# Side-chain swaps in a nanobody directed at a bacterial glyoxalase

A strand phenylalanine, with methionines for neighbours, distinguished the site addressed on this glyoxalase from a Mycobacteriales bacterium. The binder was a nanobody of 126 residues, numbered here sequentially rather than by an antibody scheme. All structures and binding effects described below were computed, and none was measured.

Target sequence: MPTMVFPNLPVRNVAAARAFYTDLGFAINEDFSNENAVCVVVTDNVCVMAVDSEFFLSNTTKALADTKHVIGGALAIALESRAAVDKLVDAALASGGTQATPTTEMEGFYSRNFYDLDGHQWDVLHMG

Starting nanobody: QVQLQESGGGLVQAGGSLRLSCAASGSTYGFLYSGWYRQAPGKEREFVAGIVYFGLIYYADSVKGRFTISRDNAKNTVYLQMNSLKPEDTAVYYCAVVERRRTGGRGGPVKTYAYWGQGTQVTVSS

Structure prediction before any mutation:
Amino acid sequence: MPTMVFPNLPVRNVAAARAFYTDLGFAINEDFSNENAVCVVVTDNVCVMAVDSEFFLSNTTKALADTKHVIGGALAIALESRAAVDKLVDAALASGGTQATPTTEMEGFYSRNFYDLDGHQWDVLHMG
Amino acid sequence: QVQLQESGGGLVQAGGSLRLSCAASGSTYGFLYSGWYRQAPGKEREFVAGIVYFGLIYYADSVKGRFTISRDNAKNTVYLQMNSLKPEDTAVYYCAVVERRRTGGRGGPVKTYAYWGQGTQVTVSS
């Protein structure tokens, strides 16, 4: 079977995170979702888990990063068109996300970004 | 500040191969994106191939399967291996890079800079 990746992102409010990612147009895998976690489908092999922060902390001995001031990682997603990039990022910014760095635009490469409601960075790009 | 030098162009018969190099100097942090572009006489510049810092690569349909972009981070050099060359590939080939820098010290704003090379001529004879 293929390798699968489940990036776990701690969130302060699971219901708010569900609404945010649904507004961005992501499908939710209900079989893997509950009150403590939402499974956001990115591809057949990649699902982002938006996980209640207290539950996330129960699985580690380290303190939760304060994403208002520090960054621990970023996710990059490549989409089929500049329009798809704009659709995703515009929806994120309209739903409470914020822009992290300036848009990069040149022939063959288009990159935008946002922080989600919990300060996790997404880079959204198109090549072509 | 960043300077790009392309090399490896020249005259080749159809079906032949060339390897272009784009050596960069003056970069502090490496490149978010590196790309190859080409411009044939009387035509607009077009995208050929690109690579982002984490390794995602994309090719224009006209070169897919024949050209390969690659990168040597230690040498700050990006390459374009061009195989099965056709007369339609005749053009001046340019490399371009994008760099982000934090300006004004720690906590300062991030700015994006694009740099272009001077170009190298590739001529494919029938």

At the outset, the nanobody's Tyr33, in CDR1, lay against the target's Met106, Phe109 and Met127. CDR2 covered target Ala76, Leu125, Met127 and Gly128, while CDR3 reached Thr101, Thr104 and Met106. Framework residues Tyr37, Arg45 and Phe47 engaged the target's Glu107 loop. Every swap was made in the nanobody, and each mutant was built on, and compared with, the best design so far.

## Tyr33→Arg/Arg100→His/Thr112→Asn

Tyr33→Arg/Arg100→His/Thr112→Asn caused a large predicted loss and was discarded. The model could not place this mutant reliably. Besides the Tyr33 ring, the swaps removed CDR3's Arg100, which had hydrogen-bonded to target Thr101 and Thr104, and Thr112, which had rested on Thr104. Their separate effects could not be distinguished.

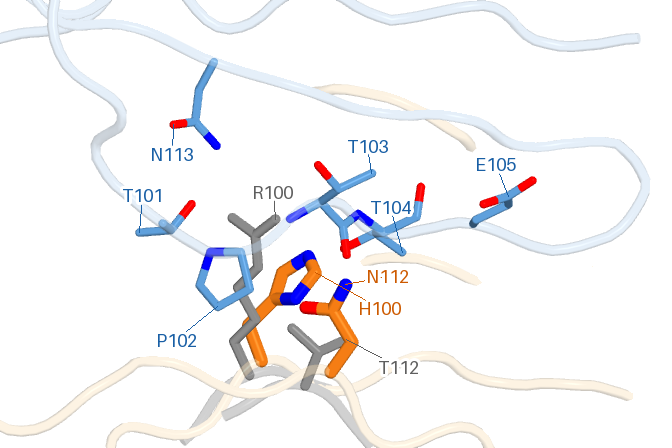
Arg100→His and Thr112→Asn are overlaid on the earlier design's pose near target Thr101 and Thr104, with old side chains gray, new ones orange and target residues blue. In every panel, a dashed line is a polar contact in that particular model; the text counts only contacts that most of the models share.

## Tyr58→Ser

With Tyr58→Ser in CDR2, predicted affinity increased, and this mutant became the best design so far. Tyrosine had contacted target Met127 and the terminal Gly128, whereas serine touched only Met127. The salt bridge from nanobody Arg45 to target Glu107 also disappeared. These lost contacts did not explain the gain, although a small residue may have fitted more easily beside the end of the target chain.

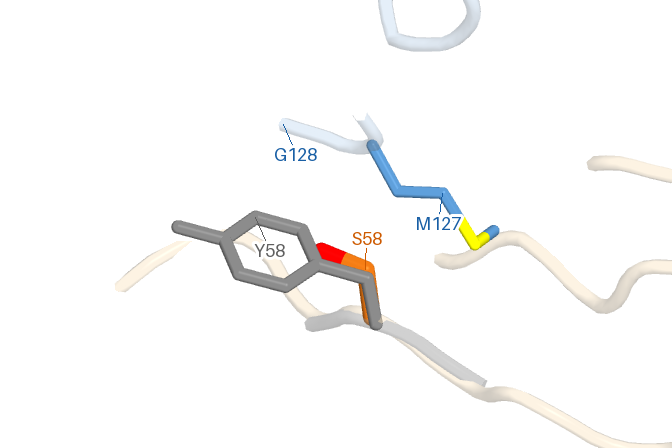
Tyr58→Ser is shown beside target Met127 and Gly128.

## Tyr33→Ile/Ile51→Val/Phe54→Arg

The calculation strongly disfavored Tyr33→Ile/Ile51→Val/Phe54→Arg, which was dropped. No dependable complex emerged. In CDR2, Ile51 had only grazed target Met127, but Phe54 had covered Ala76 and Leu125. Removing aromatic rings from both CDR1 and CDR2, while bringing a charge to a nonpolar patch, plausibly undermined the packing.

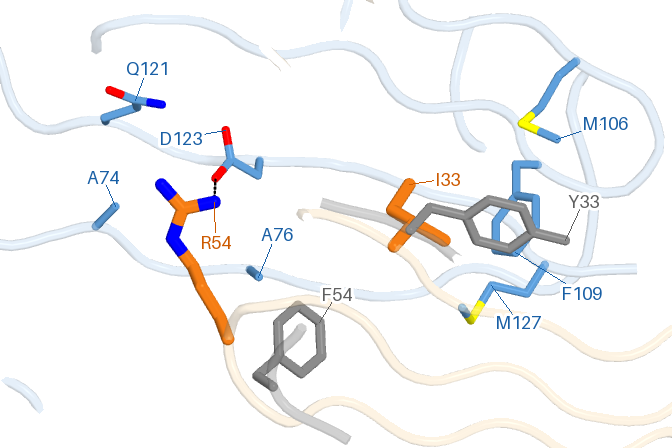
Tyr33→Ile and Phe54→Arg are shown with target residues including Ala76, Met106, Phe109 and Met127.

## Arg100→Tyr

Predicted affinity was lower for Arg100→Tyr, so arginine stayed. It had hydrogen-bonded to target Thr101, Thr104 and the Pro102 backbone; tyrosine bonded to and leaned on Thr101 alone. Nanobody Val98 gained contact with Thr104, but Val110 lost Thr101. The rigid ring perhaps sat awkwardly against this loop.

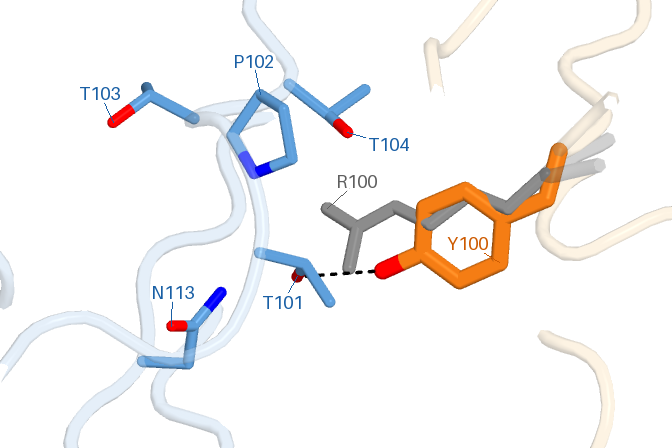
Arg100→Tyr is shown near target Thr101, Pro102 and Thr104.

## Phe54→Tyr/Arg100→Lys/Thr112→Ala

Phe54→Tyr/Arg100→Lys/Thr112→Ala produced a predicted gain, and all three swaps were carried forward. Tyr54 kept target Ala76 but released Leu125. Lys100 preserved the hydrogen bonds to Thr101 and the Pro102 backbone and packed against Thr101, without bonding to Thr104. Ala112 only brushed Pro102 and Thr104, while nanobody Val98 and Val110 settled against Thr104 and Pro102, respectively. Smaller side chains may have let CDR3 sit better, though this mutant isolated no single swap.

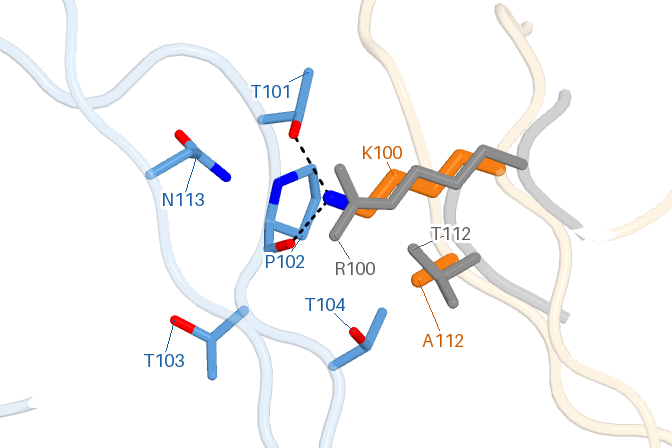
Arg100→Lys and Thr112→Ala are shown against target Thr101 to Thr104.

## Lys100→Arg

The reversal Lys100→Arg decreased predicted affinity, and lysine was retained. Arginine hydrogen-bonded to target Thr104 instead of Thr101 and Pro102. Nanobody Val110 lost Pro102 and Tyr37 lost Met106, although Phe47 and Leu56 gained contacts towards the target's C-terminus. Since the charge was unchanged, the bulkier guanidinium group was the likely difficulty.

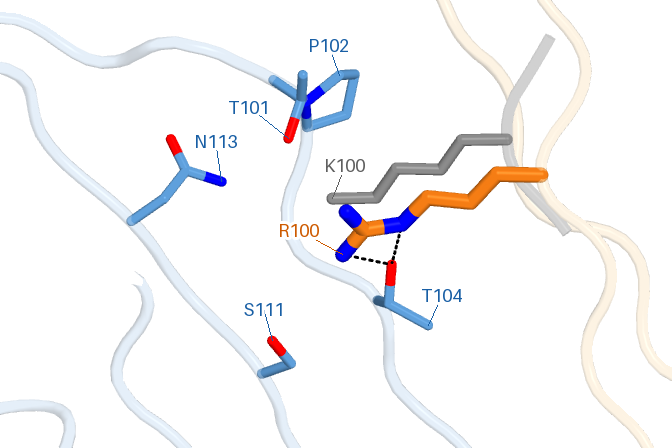
Lys100→Arg is shown near target Thr101, Pro102 and Thr104.

## Val98→Ile

Val98→Ile in CDR3 was favored by the calculation and joined the best design so far. Isoleucine kept valine's contacts with target Thr104 and Met106 and also reached Phe109. Its extra carbon probably filled space beside the ring, extending the hydrophobic contact.

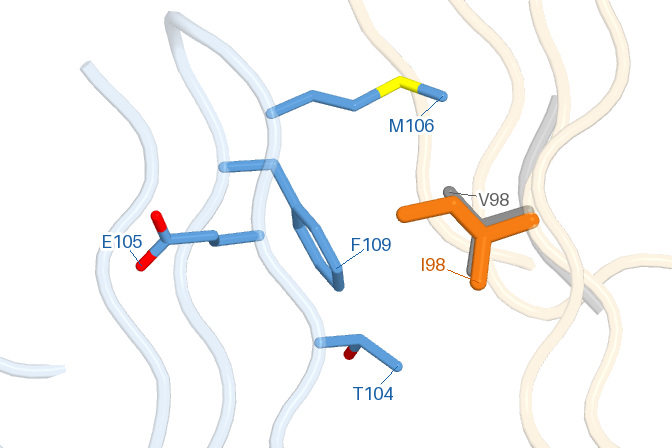
Val98→Ile is shown among target Thr104, Glu105, Met106 and Phe109.

## Leu32→Glu

Leu32→Glu in CDR1 left predicted affinity essentially unchanged and was not adopted. Glutamate lay against target Phe109 as leucine had, presumably through its methylene groups. In the framework, Arg45 regained its salt bridge to target Glu107, Phe47 traded Glu107 for Met127 and Gly128, and Tyr37 lost Met106. These shifts may have offset one another.

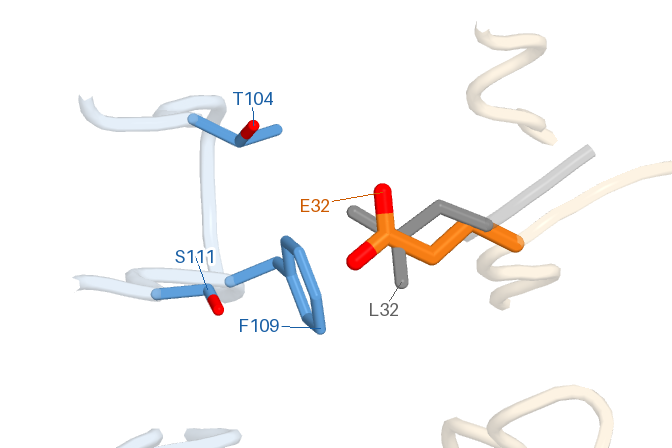
Leu32→Glu is shown beside target Thr104, Phe109 and Ser111.

## Tyr33→Arg

By the model, the Tyr33→Arg mutant was far less likely to bind, and it was set aside. This swap alone left the nanobody without a credible docking position. A flexible, charged side chain was presumably a poor substitute for a ring among target Met106, Phe109 and Met127.

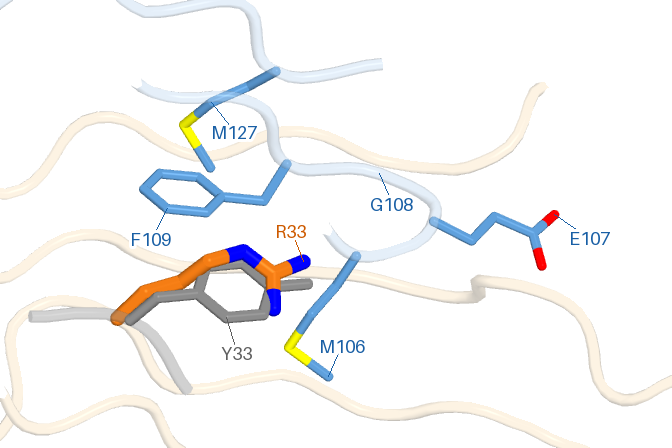
Tyr33→Arg is shown with target Met106 to Phe109 and Met127.

## Ala96→Leu

A large predicted loss followed Ala96→Leu, so alanine remained. At the base of CDR3, its methyl group had touched target Met106. The mutant gave no trustworthy complex, which suggested that there was too little room for leucine.

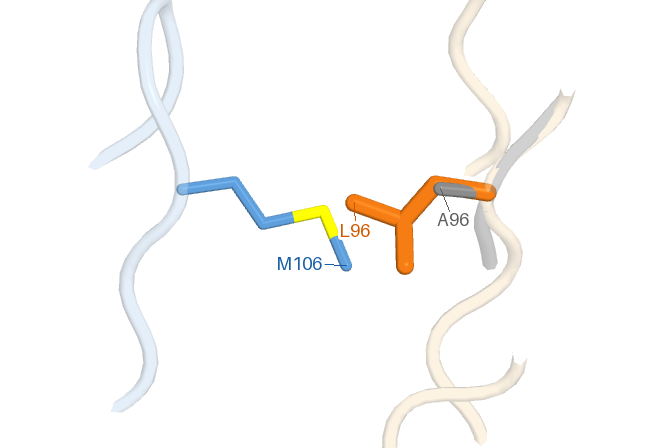
Ala96→Leu is overlaid on the earlier design's pose beside target Met106.

## Tyr33→Trp

For Tyr33→Trp, predicted affinity decreased, and tyrosine was kept. Tryptophan maintained contact with target Phe109 and Met127 but exchanged Met106 for Gly108. Aromatic character alone thus seemed insufficient, the larger ring apparently fitting less well against Met106.

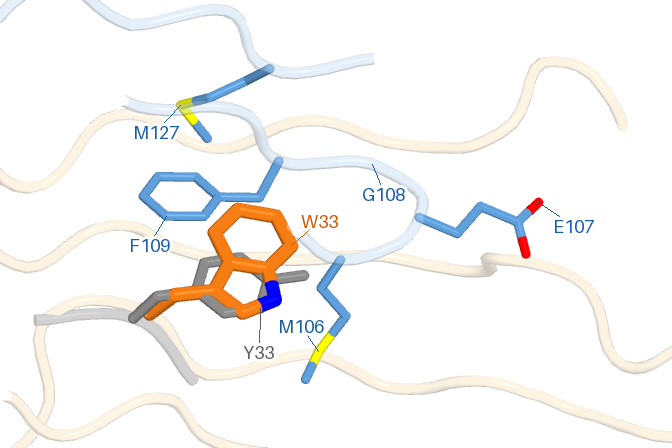
Tyr33→Trp is shown with target Met106 to Phe109 and Met127.

## Ser58→Thr

Ser58→Thr was disfavored by the calculation and went no further. Both residues touched target Met127, so the contacts offered no explanation. Serine's advantage over threonine and tyrosine alike was consistent with a preference for small size.

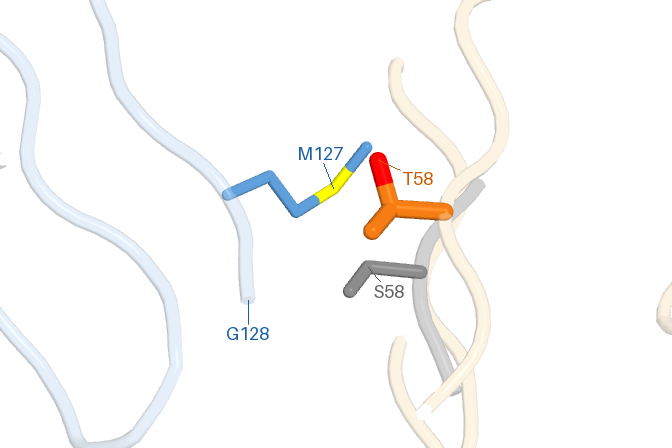
Ser58→Thr is shown beside target Met127 and Gly128.

## Tyr33→Met/Leu56→Thr/Lys111→Arg

Predicted affinity was much lower with Tyr33→Met/Leu56→Thr/Lys111→Arg, and none of these swaps was kept. Met33 held target Phe109 and Met127 but missed Met106, which nanobody Ala96 also lost. Thr56 still met Met127, while Arg111 gave up lysine's faint contact with Pro102. Framework Arg45 replaced Phe47 at target Glu107, and Phe47 gained Met127. Poorer coverage of Met106 may have contributed, but the swaps could not be separated.

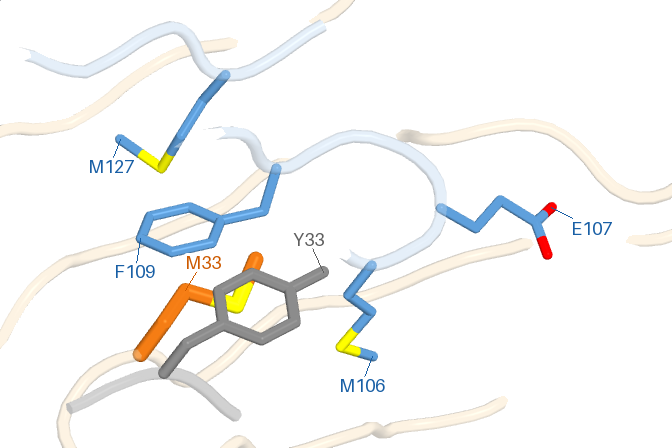
Tyr33→Met is shown with target Met106, Glu107, Phe109 and Met127.

## Tyr33→Ile/Ile51→Met/Val110→Ser

The model rated Tyr33→Ile/Ile51→Met/Val110→Ser less likely to bind, leaving the best design so far unchanged. Ile33 reached only target Phe109, and Met51, like isoleucine, scarcely met Met127. Ser110 kept Thr101 but lost Pro102, while nanobody Lys100 lost its Thr101 packing and its bond to the Pro102 backbone. A new hydrogen bond from nanobody Ser58 to the Met127 backbone apparently did not compensate.

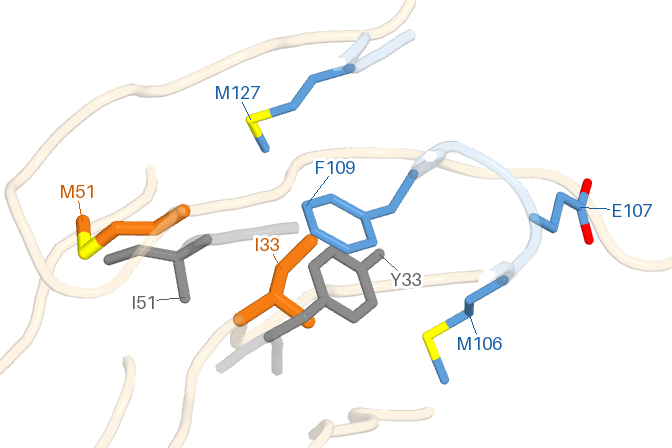
Tyr33→Ile and Ile51→Met are shown with target Met106, Glu107, Phe109 and Met127.

## Leu32→Glu/Ile57→Thr/Lys100→Leu

Leu32→Glu/Ile57→Thr/Lys100→Leu brought a large predicted gain and became the best design so far. Glu32 preserved the contact with target Phe109 and now hydrogen-bonded to Thr104 and Ser111, whose hydroxyls suit a carboxylate. Leu100 gave up lysine's hydrogen bonds and lay only lightly against Thr101, Pro102 and Thr104. In CDR2, Thr57 remained as marginal to Met127 as isoleucine had been. Because Leu32→Glu alone had made no appreciable difference, the gain seemed to require at least one of the other swaps. Removing lysine may have freed glutamate to engage the target, but this was not tested separately.

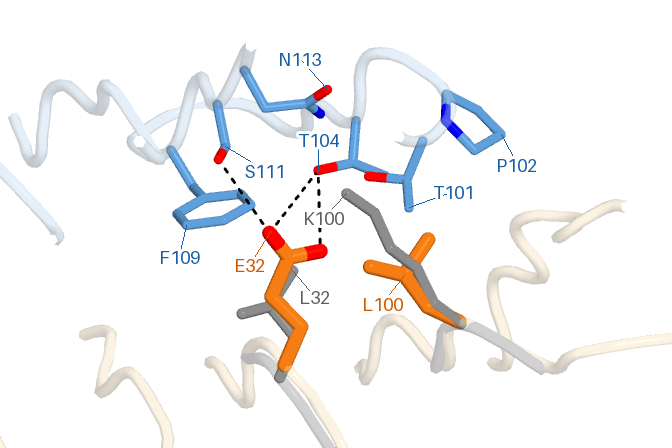
Lys100→Leu and Leu32→Glu are shown with target residues including Thr101, Thr104, Phe109 and Ser111.

## The resulting design and the preferences of the site

That mutant was the best overall, with a confidently modelled interface and a predicted affinity far higher than at the start. It carried Leu32→Glu/Phe54→Tyr/Ile57→Thr/Tyr58→Ser/Val98→Ile/Arg100→Leu/Thr112→Ala.

Final nanobody: QVQLQESGGGLVQAGGSLRLSCAASGSTYGFEYSGWYRQAPGKEREFVAGIVYYGLTSYADSVKGRFTISRDNAKNTVYLQMNSLKPEDTAVYYCAVIELRRTGGRGGPVKAYAYWGQGTQVTVSS

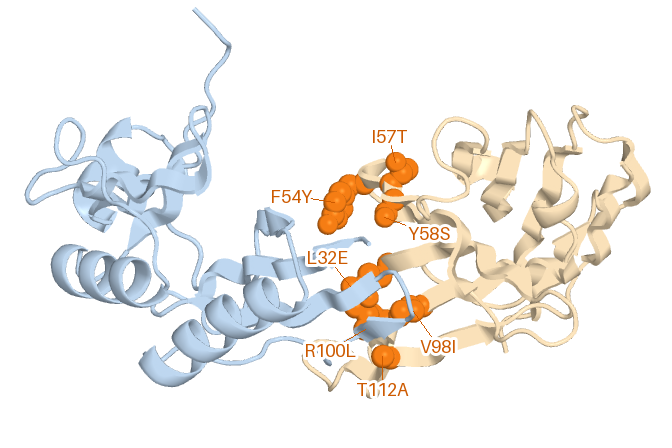
The whole final complex is shown with the target pale blue, the nanobody pale orange and the side chains that differ from the start as orange spheres.

The predictions favored close, well-sized packing over the target's Met106, Phe109 and Met127. On the nanobody, this meant tyrosine at 33, isoleucine at 98, alanine at 96 and a small serine at 58, which in the final model also bonded to the target's Gly128 backbone. Nanobody Val52, Leu56 and Trp116 completed that surface, Tyr37 and Phe47 held target Glu107, Tyr54 covered Ala76, and Val110 rested on Thr101 and Pro102. At the polar edge formed by target Thr104 and Ser111, the calculation favored glutamate at nanobody position 32 when accompanied by Leu100 and Thr57.

The predictions argued against enlarging nanobody Ala96 or Ser58, and against arginine or tyrosine at 100. Every mutant that replaced Tyr33 was disfavored, and arginine there was enough to cause a large predicted loss.